Nanobody design against a Magnetococcales DUF302 protein

The site on this DUF302 domain-containing protein from Magnetococcales posed a problem of mixed chemistry. Aliphatic side chains from a helix and nearby strands lay beside lysines, an arginine and an acidic loop, so a binder had to cover greasy surface without stranding charges.

Target sequence: MIKQVSGDFSSTVEAAKKALADNGFGVLTEIDVSATLKKKLDVEYPKTLILGACNPKLAHQALQFDADIATLMPCNVVVRENAEGQVEVAAINPEIGKTLTSDATMLEVLEQGTQKLRSALNALS

Starting nanobody: QVQLQESGGGLVQPGGSLTLSCAASGYTDILRAMGWFRQAPGKENEGVAAIITFNGRTTYADSVKGRFTISRDNAKDTVYLRMNSLKPEDTAIYYCASVDLLSDDPDGADYWGQGTQVTVSS

A model of the two together, with the target as the first chain:
Amino acid sequence: MIKQVSGDFSSTVEAAKKALADNGFGVLTEIDVSATLKKKLDVEYPKTLILGACNPKLAHQALQFDADIATLMPCNVVVRENAEGQVEVAAINPEIGKTLTSDATMLEVLEQGTQKLRSALNALS
Amino acid sequence: QVQLQESGGGLVQPGGSLTLSCAASGYTDILRAMGWFRQAPGKENEGVAAIITFNGRTTYADSVKGRFTISRDNAKDTVYLRMNSLKPEDTAIYYCASVDLLSDDPDGADYWGQGTQVTVSS
Repeated sequence: MIKQVSGDFSSTVEAAKKALADNGFGVLTEIDVSATLKKKLDVEYPKTLILGACNPKLAHQALQFDADIATLMPCNVVVRENAEGQVEVAAINPEIGKTLTSDATMLEVLEQGTQKLRSALNALS
Repeated sequence: QVQLQESGGGLVQPGGSLTLSCAASGYTDILRAMGWFRQAPGKENEGVAAIITFNGRTTYADSVKGRFTISRDNAKDTVYLRMNSLKPEDTAIYYCASVDLLSDDPDGADYWGQGTQVTVSS
């Protein structure tokens, strides 16, 4: 799932964190790819920040049914500049996890996670 | 205790080509970038190229774009720098590096090689 936005990179990062929080996701980790490459390797890379996000209620439900599937519940959200200089917010589609299970309760957990993550992305302008 | 071993440096005429390699041993982390620095006589170190381990995306210094290509052999934990159309200005000691992308990782470490000399002259 990819959303192009009209804001600059910094404001989009803050908006993405707020949108995730409003939908029950906490940001557990940040990986600033472009800043780290500049600091450590002295190379330029398009602005890229990975947010490790988790919805604890959904994660708890997933862990009760299948610990292996639950390792997919943290949804990485990437804020990046594309080749044209536009700011994008990208998230893995949690529906990919549906290929790993046929359990009806787990499929519902994945659907709820997809709806909440899509709502967060749709709140960005 | 990761060790980086560079090879492939040498003397080459202007317009020539070389391929540098960097073999990593003891390397297990996946959230890393590998890349190359160079230091020319009397100049500061400059970044040349980098490749991100988990997605294979690359970046280059403007001075080498279109002439140099960084690549990675997934099977051997080896990174290559293919250098074409070499100029006297590319003369430098080239260092391989492997860096942790997760900035708050207390178990993460950055590693550098010992360097390999590239000399471009007629």

All structures were computed, and each effect came from comparing predicted interfaces, with nothing measured. Numbering is sequential along each chain, not an antibody scheme, and swapped residues are always the binder's.

At the start, the binder's framework Phe37 and Gly47 met target Leu41 and Asp42. CDR2 lay against target Val43, Tyr45 and Ile50, while CDR3 reached the helix around target Lys40.

The first candidate combined Gly35 to Arg, Ile52 to Ala and Leu101 to Met, and its predicted effect on binding was unfavorable. No reliable pose emerged. Gly35 in CDR1 had grazed target Leu41, Ile52 in CDR2 had rested on target Tyr45, and Leu101 in CDR3 on target Thr36. A bulky charge beside leucine or thinner cover over tyrosine could each have hurt.

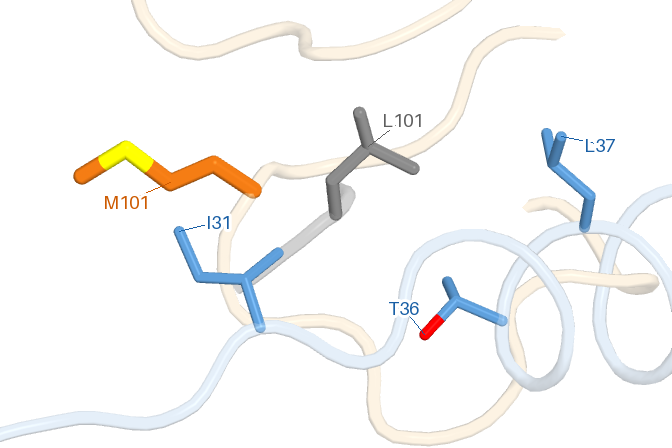
Leu101 to Met, overlaid on the earlier pose near target Ile31, Thr36 and Leu37, with the old side chain gray, the new one orange and target residues blue. Throughout, dashed lines are the polar contacts of just the one model drawn; the text goes by what most predictions agree on, which may be fewer bonds.

With Leu31 to Asn, Met34 to Val and Arg57 to Ile, the predicted advantage went to the incumbent. The original residues had only brushed target Ile31, Leu41 and Tyr45, respectively, yet the variant could not be placed confidently. Such light contacts did not explain the loss.

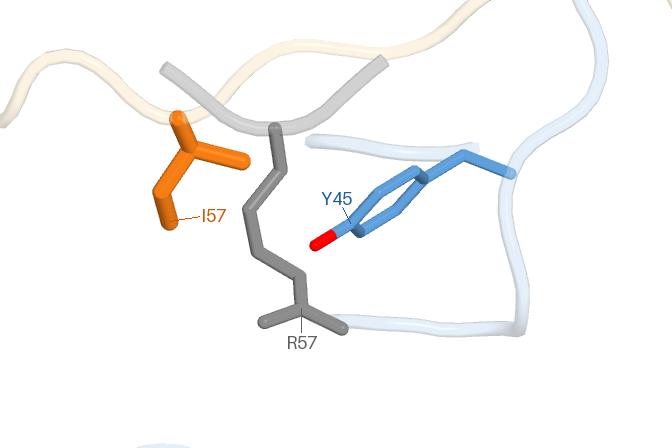
Arg57 to Ile beside target Tyr45.

The modelled interaction suffered under Ile52 to Val, Leu101 to Ile and Asp110 to Gly. The pose became uncertain. Two swaps reshaped side chains lying on target Tyr45 and Thr36, while the third removed a CDR3 carboxylate that had formed a salt bridge with target Lys40, plausibly the most drastic change.

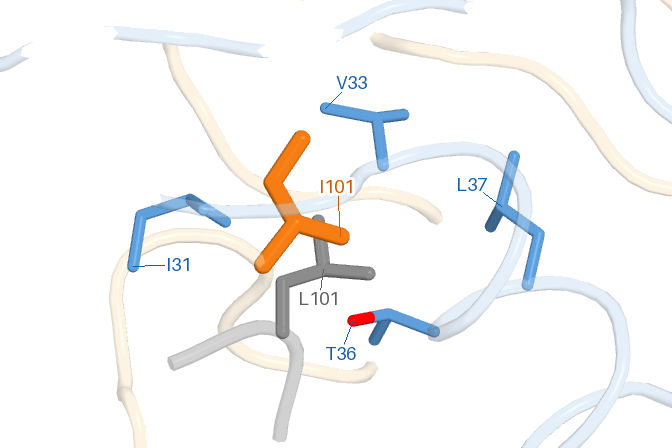
Leu101 to Ile near target Ile31, Val33, Thr36 and Leu37.

A candidate carrying Gly35 to Ala, Ala50 to Lys, Asp100 to Glu and Asp110 to Gly was modelled as a seemingly weaker binder, with no dependable pose. Ala50 in CDR2 had sat at the edge of target Leu37, Leu41 and Val43, unpromising surroundings for lysine. Asp100 had made a backbone hydrogen bond to target Lys40, which again lost its salt-bridge partner.

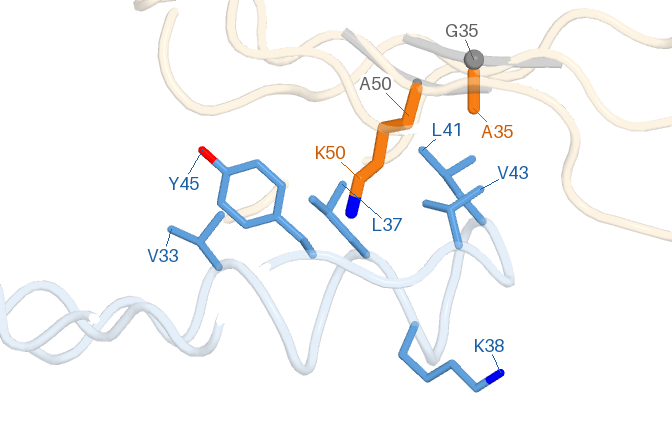
Ala50 to Lys and Gly35 to Ala, overlaid on the earlier pose near target Leu37, Leu41, Val43 and Tyr45.

Val99 to Asn with Asp110 to Ser was predicted to be unfavorable. Val99 in CDR3 had nestled against target Lys40 and Leu41, and Asp110 had paired with the lysine's charge. Neutral polar replacements probably served neither role well, and the placement was unreliable.

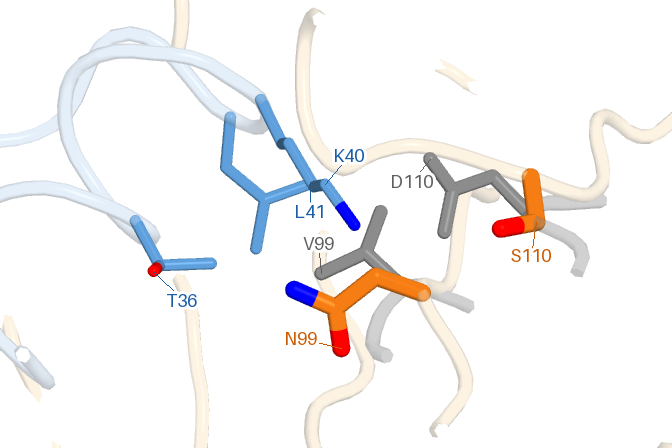
Val99 to Asn and Asp110 to Ser, overlaid on the earlier pose near target Thr36, Lys40 and Leu41.

Against Asp29 to Ser, Ile52 to Leu and Asn55 to Asp, the incumbent held the computed advantage. Only Ile52 had made a steady contact, with target Tyr45. The variant gave no trustworthy pose, so the contacts could not say which swap was responsible.

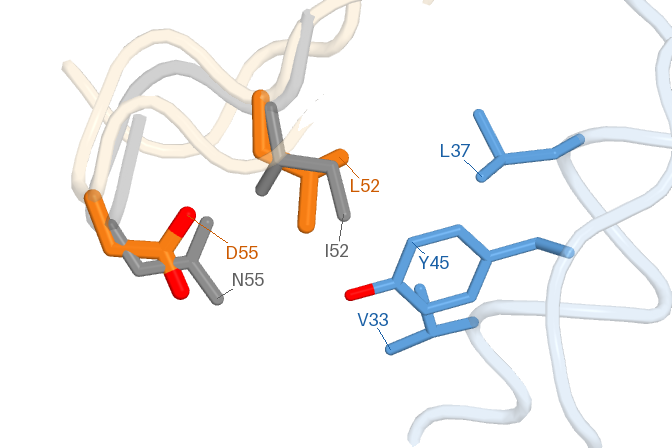
Ile52 to Leu and Asn55 to Asp, overlaid on the earlier pose near target Val33, Leu37 and Tyr45.

With Gly35 to Val, Ile52 to Met, Val99 to Asp and Asp100 to Gln, the predicted interaction suffered and no pose was convincing. The old residues had touched target Leu41, Tyr45 and Lys40. Putting a carboxylate where Val99 had covered Leu41 was one plausible cost among several.

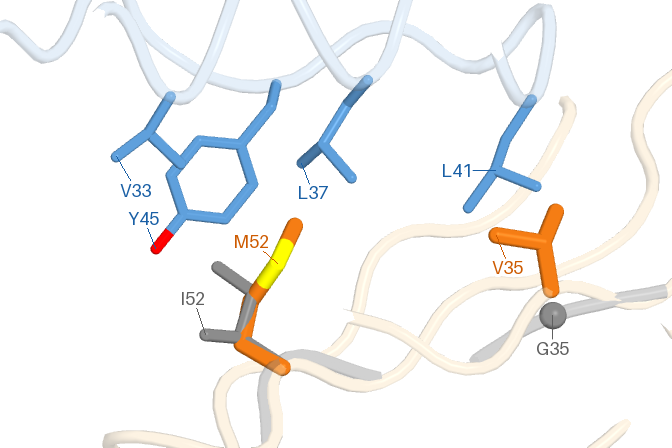
Ile52 to Met and Gly35 to Val, overlaid on the earlier pose near target Val33, Leu37, Leu41 and Tyr45.

The candidate with Ile52 to Leu, Phe54 to Tyr, Thr58 to Ala and Gly108 to Thr appeared in the model to bind more strongly, and became the incumbent. Where isoleucine had met only target Tyr45, Leu52 also reached Val33 and Leu37. Tyr54 kept phenylalanine's contact with target Ile50, while Ala58 and Thr108 made no steady contact. Leucine branches farther from the backbone and may have fitted this hydrophobic patch better, but it had also appeared in the previous losing combination with Asp29 to Ser, so it could not take sole credit.

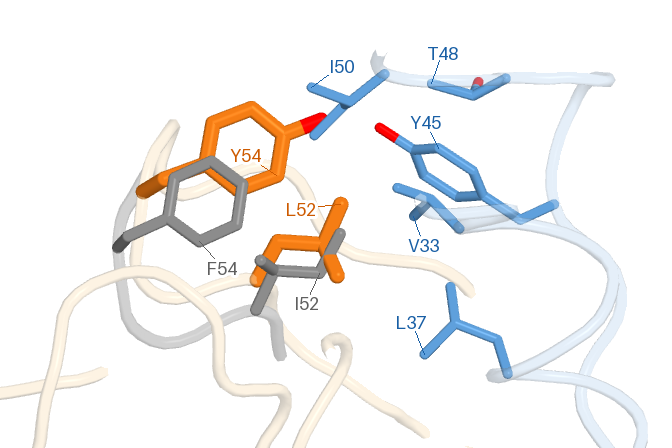
Ile52 to Leu and Phe54 to Tyr among target Val33, Leu37, Tyr45, Thr48 and Ile50.

Arg57 to Tyr with Pro106 to Asp had an unfavorable computed effect. Arg57 in CDR2 had stood near the like charge of target Arg80, and Pro106 in CDR3 had lacked a steady partner. Removing a repulsion might have been expected to help, so the contacts left the uncertain pose unexplained.

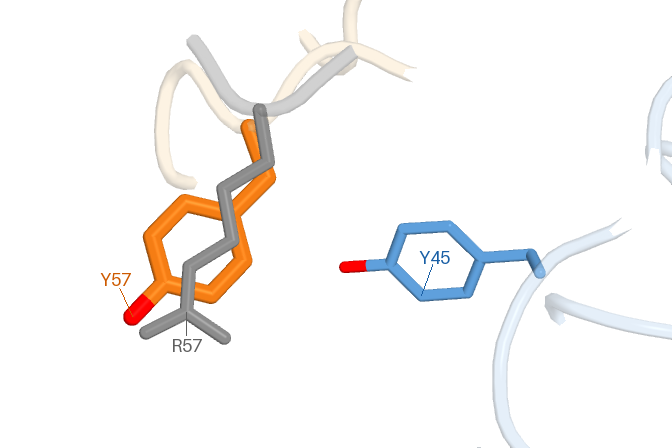
Arg57 to Tyr beside target Tyr45.

Asp100 to His with Leu102 to Phe produced a predicted tie, and the incumbent stayed. His100 kept the hydrogen bond to target Lys40, as suited a bond made through the backbone, and Phe102 took over leucine's place on target Ile31. Binder Leu31 and Leu101 gained contacts with target Ile31 and Val33, respectively, without evident benefit.

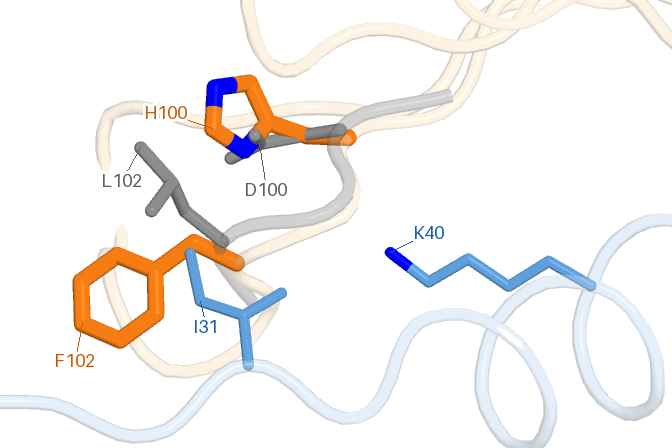
Asp100 to His and Leu102 to Phe near target Ile31 and Lys40.

Under Leu52 to Ser, Leu102 to Tyr and Asp104 to Glu, the modelled interaction suffered badly and the pose lost definition. Serine was likely too small and polar to replace leucine across target Val33, Leu37 and Tyr45. The other swaps altered the contact with target Ile31 and lengthened an acid that had paired with target Lys39.

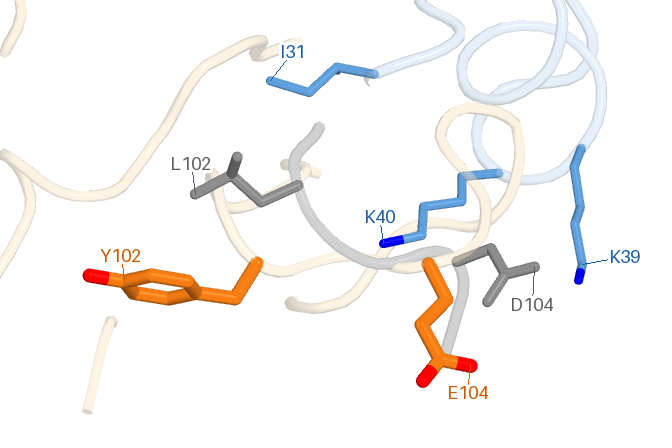
Leu102 to Tyr and Asp104 to Glu, overlaid on the earlier pose near target Ile31, Lys39 and Lys40.

The candidate bearing Arg57 to Tyr, Asp105 to Glu and Asp110 to Tyr seemed a far weaker binder in the prediction, without a settled pose. Arg57 had been near target Arg80, and Asp105 had just grazed target Lys40. Tyrosine at 110 could not reproduce the salt bridge to that lysine, a likely contributor.

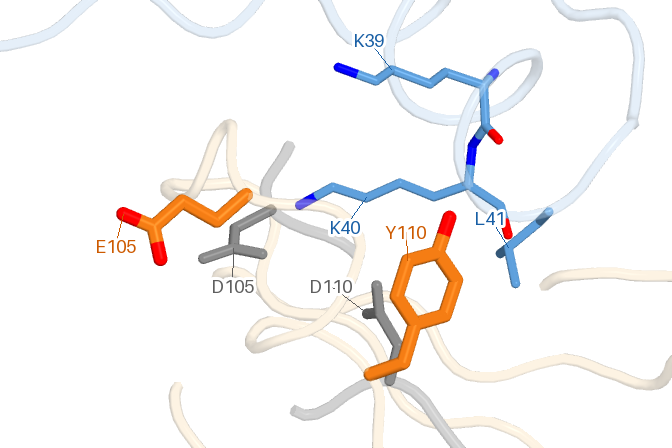
Asp110 to Tyr and Asp105 to Glu near target Lys39, Lys40 and Leu41.

Asp104 to Tyr with Asp110 to Arg was computed to be highly unfavorable. These aspartates had paired with target Lys39 and Lys40, respectively. Removing both and adding a positive charge probably turned attraction into repulsion, though no secure pose was available to show it.

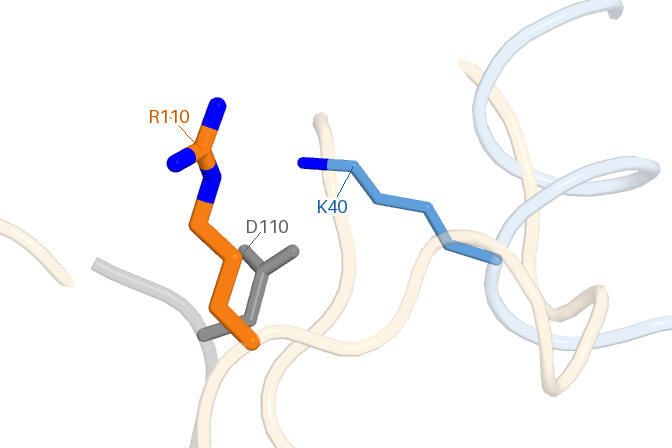
Asp110 to Arg, overlaid on the earlier pose beside target Lys40.

Thr59 to Arg with Leu102 to Ile left the incumbent with a large predicted advantage. Thr59 in CDR2 had fitted against target Val43, Glu44 and Tyr45 and hydrogen-bonded to the Glu44 backbone, while Leu102 had lain on target Ile31. The variant had no credible placement, perhaps because arginine was too long for threonine's close fit.

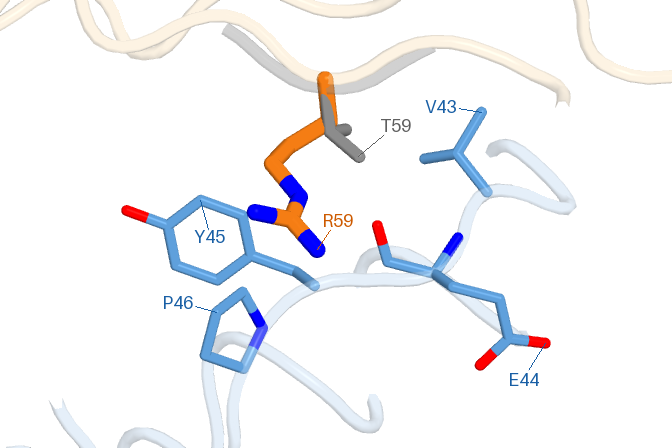
Thr59 to Arg, overlaid on the earlier pose along target Val43, Glu44, Tyr45 and Pro46.

With Ile30 to Arg, Asn55 to Asp and Pro106 to Gly, the modelled interaction benefited greatly, and this candidate became the incumbent. Asn55 had merely brushed target Tyr45, whereas Asp55 formed a salt bridge with target Arg80. Positions 30 and 106, previously without steady contacts, now lightly touched the target, Arg30 at Asn93 and Ile96, and Gly106 at Lys39 and Lys40. Binder Tyr54 gained target Ile92, and Arg57 settled against target Arg80. Asp105 acquired a backbone hydrogen bond to target Lys40 as Asp100 lost its own, and Leu101 left target Thr36. The new charge pair was an appealing explanation, but Asp55 had featured in an earlier loss, so its value may have depended on the surrounding swaps.

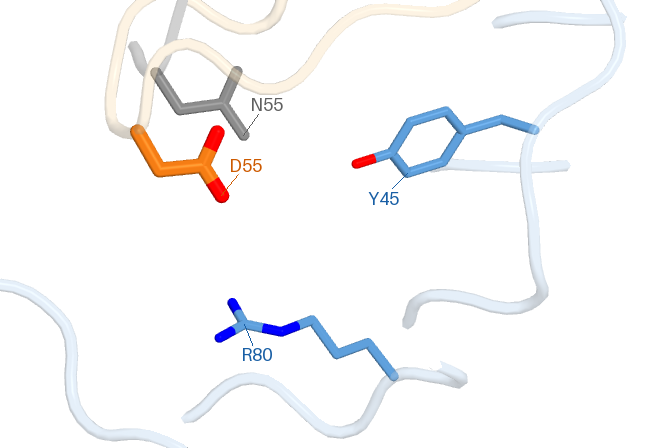
Asn55 to Asp near target Tyr45 and Arg80.

The candidate with Leu31 to Phe and Ala50 to Val was modelled as a much weaker binder. Both larger side chains turned glancing contacts into packing, Phe31 on target Ile31 and Ile50, and Val50 on target Leu37 and Val43. Despite further gains elsewhere, binder Phe37 and Gly47 lost target Asp42, and Leu52 lost target Leu37. The added bulk seemingly displaced more useful contacts.

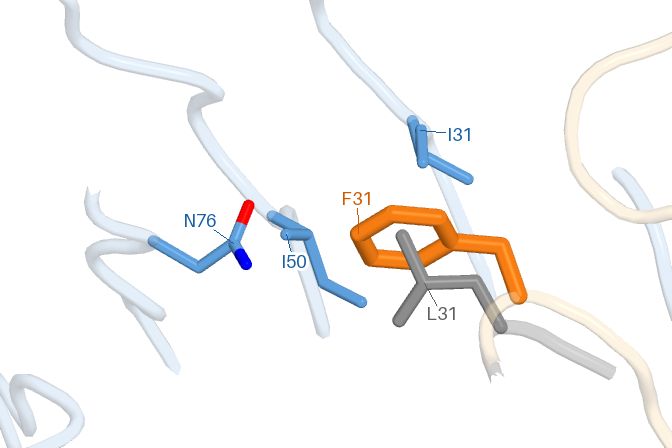
Leu31 to Phe near target Ile31, Ile50 and Asn76.

Leu102 to Glu with Thr108 to Gln was favorable in the prediction and was carried forward. Glu102 largely gave up leucine's packing on target Ile31, Gln108 skimmed target Lys40 as threonine had, and binder Asp107 gained contact with target Lys39. Extra negative charge in CDR3 may have suited the lysine-rich helix, although Glu102 showed no salt bridge and neither swap was tested alone.

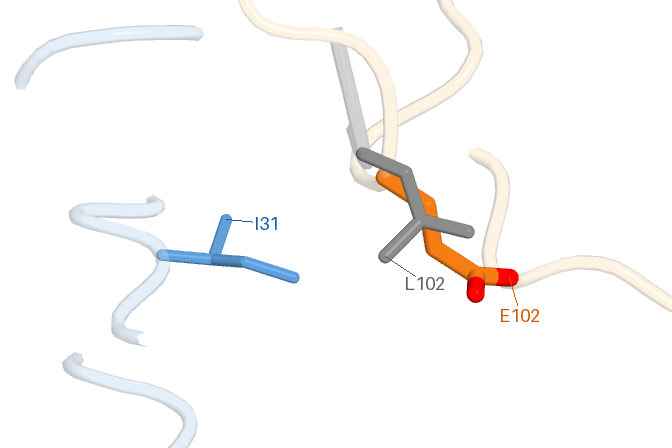
Leu102 to Glu beside target Ile31.

That candidate was the best overall, with a confident modelled interface and predicted binding far better than the start. It carried Arg30, Leu52, Tyr54, Asp55, Ala58, Glu102, Gly106 and Gln108.

Final sequence: QVQLQESGGGLVQPGGSLTLSCAASGYTDRLRAMGWFRQAPGKENEGVAAILTYDGRATYADSVKGRFTISRDNAKDTVYLRMNSLKPEDTAIYYCASVDLESDDGDQADYWGQGTQVTVSS

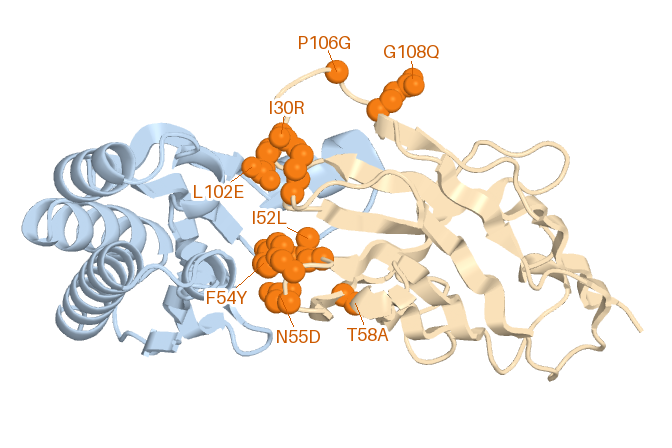
The final complex, with the target pale blue, the binder pale orange and side chains that differ from the start as orange spheres.

The predictions favored a hydrophobic center with matched charges around it, though every swap was made in combination. They favored leucine at binder 52 across target Val33, Leu37 and Tyr45, with Leu31 and aromatic Tyr54 over target Ile50 and Ile92. Along the target's acidic loop they favored compact Thr59 bonded to the Glu44 backbone, and framework Phe37 and Gly47 holding Leu41 and Asp42.

At target Lys40, the preferred partners were nonpolar Val99 and acidic Asp110, supported by backbone hydrogen bonds from binder Asp105 and Ala109. Every candidate that replaced Asp110 fared worse. At target Arg80 the preferred partner was Asp55, while binder Arg57, despite its like charge, finished in a salt bridge with target Glu88. Positions 100 and 102 appeared more tolerant.

The predictions argued against larger residues at binder 35, 50 and 59, small ones at 52, polar ones at 99, uncharged replacements for Arg57, and stripping CDR3 of the acids facing the target's lysines. They also gave no support for added packing that cost the framework its hold on target Asp42.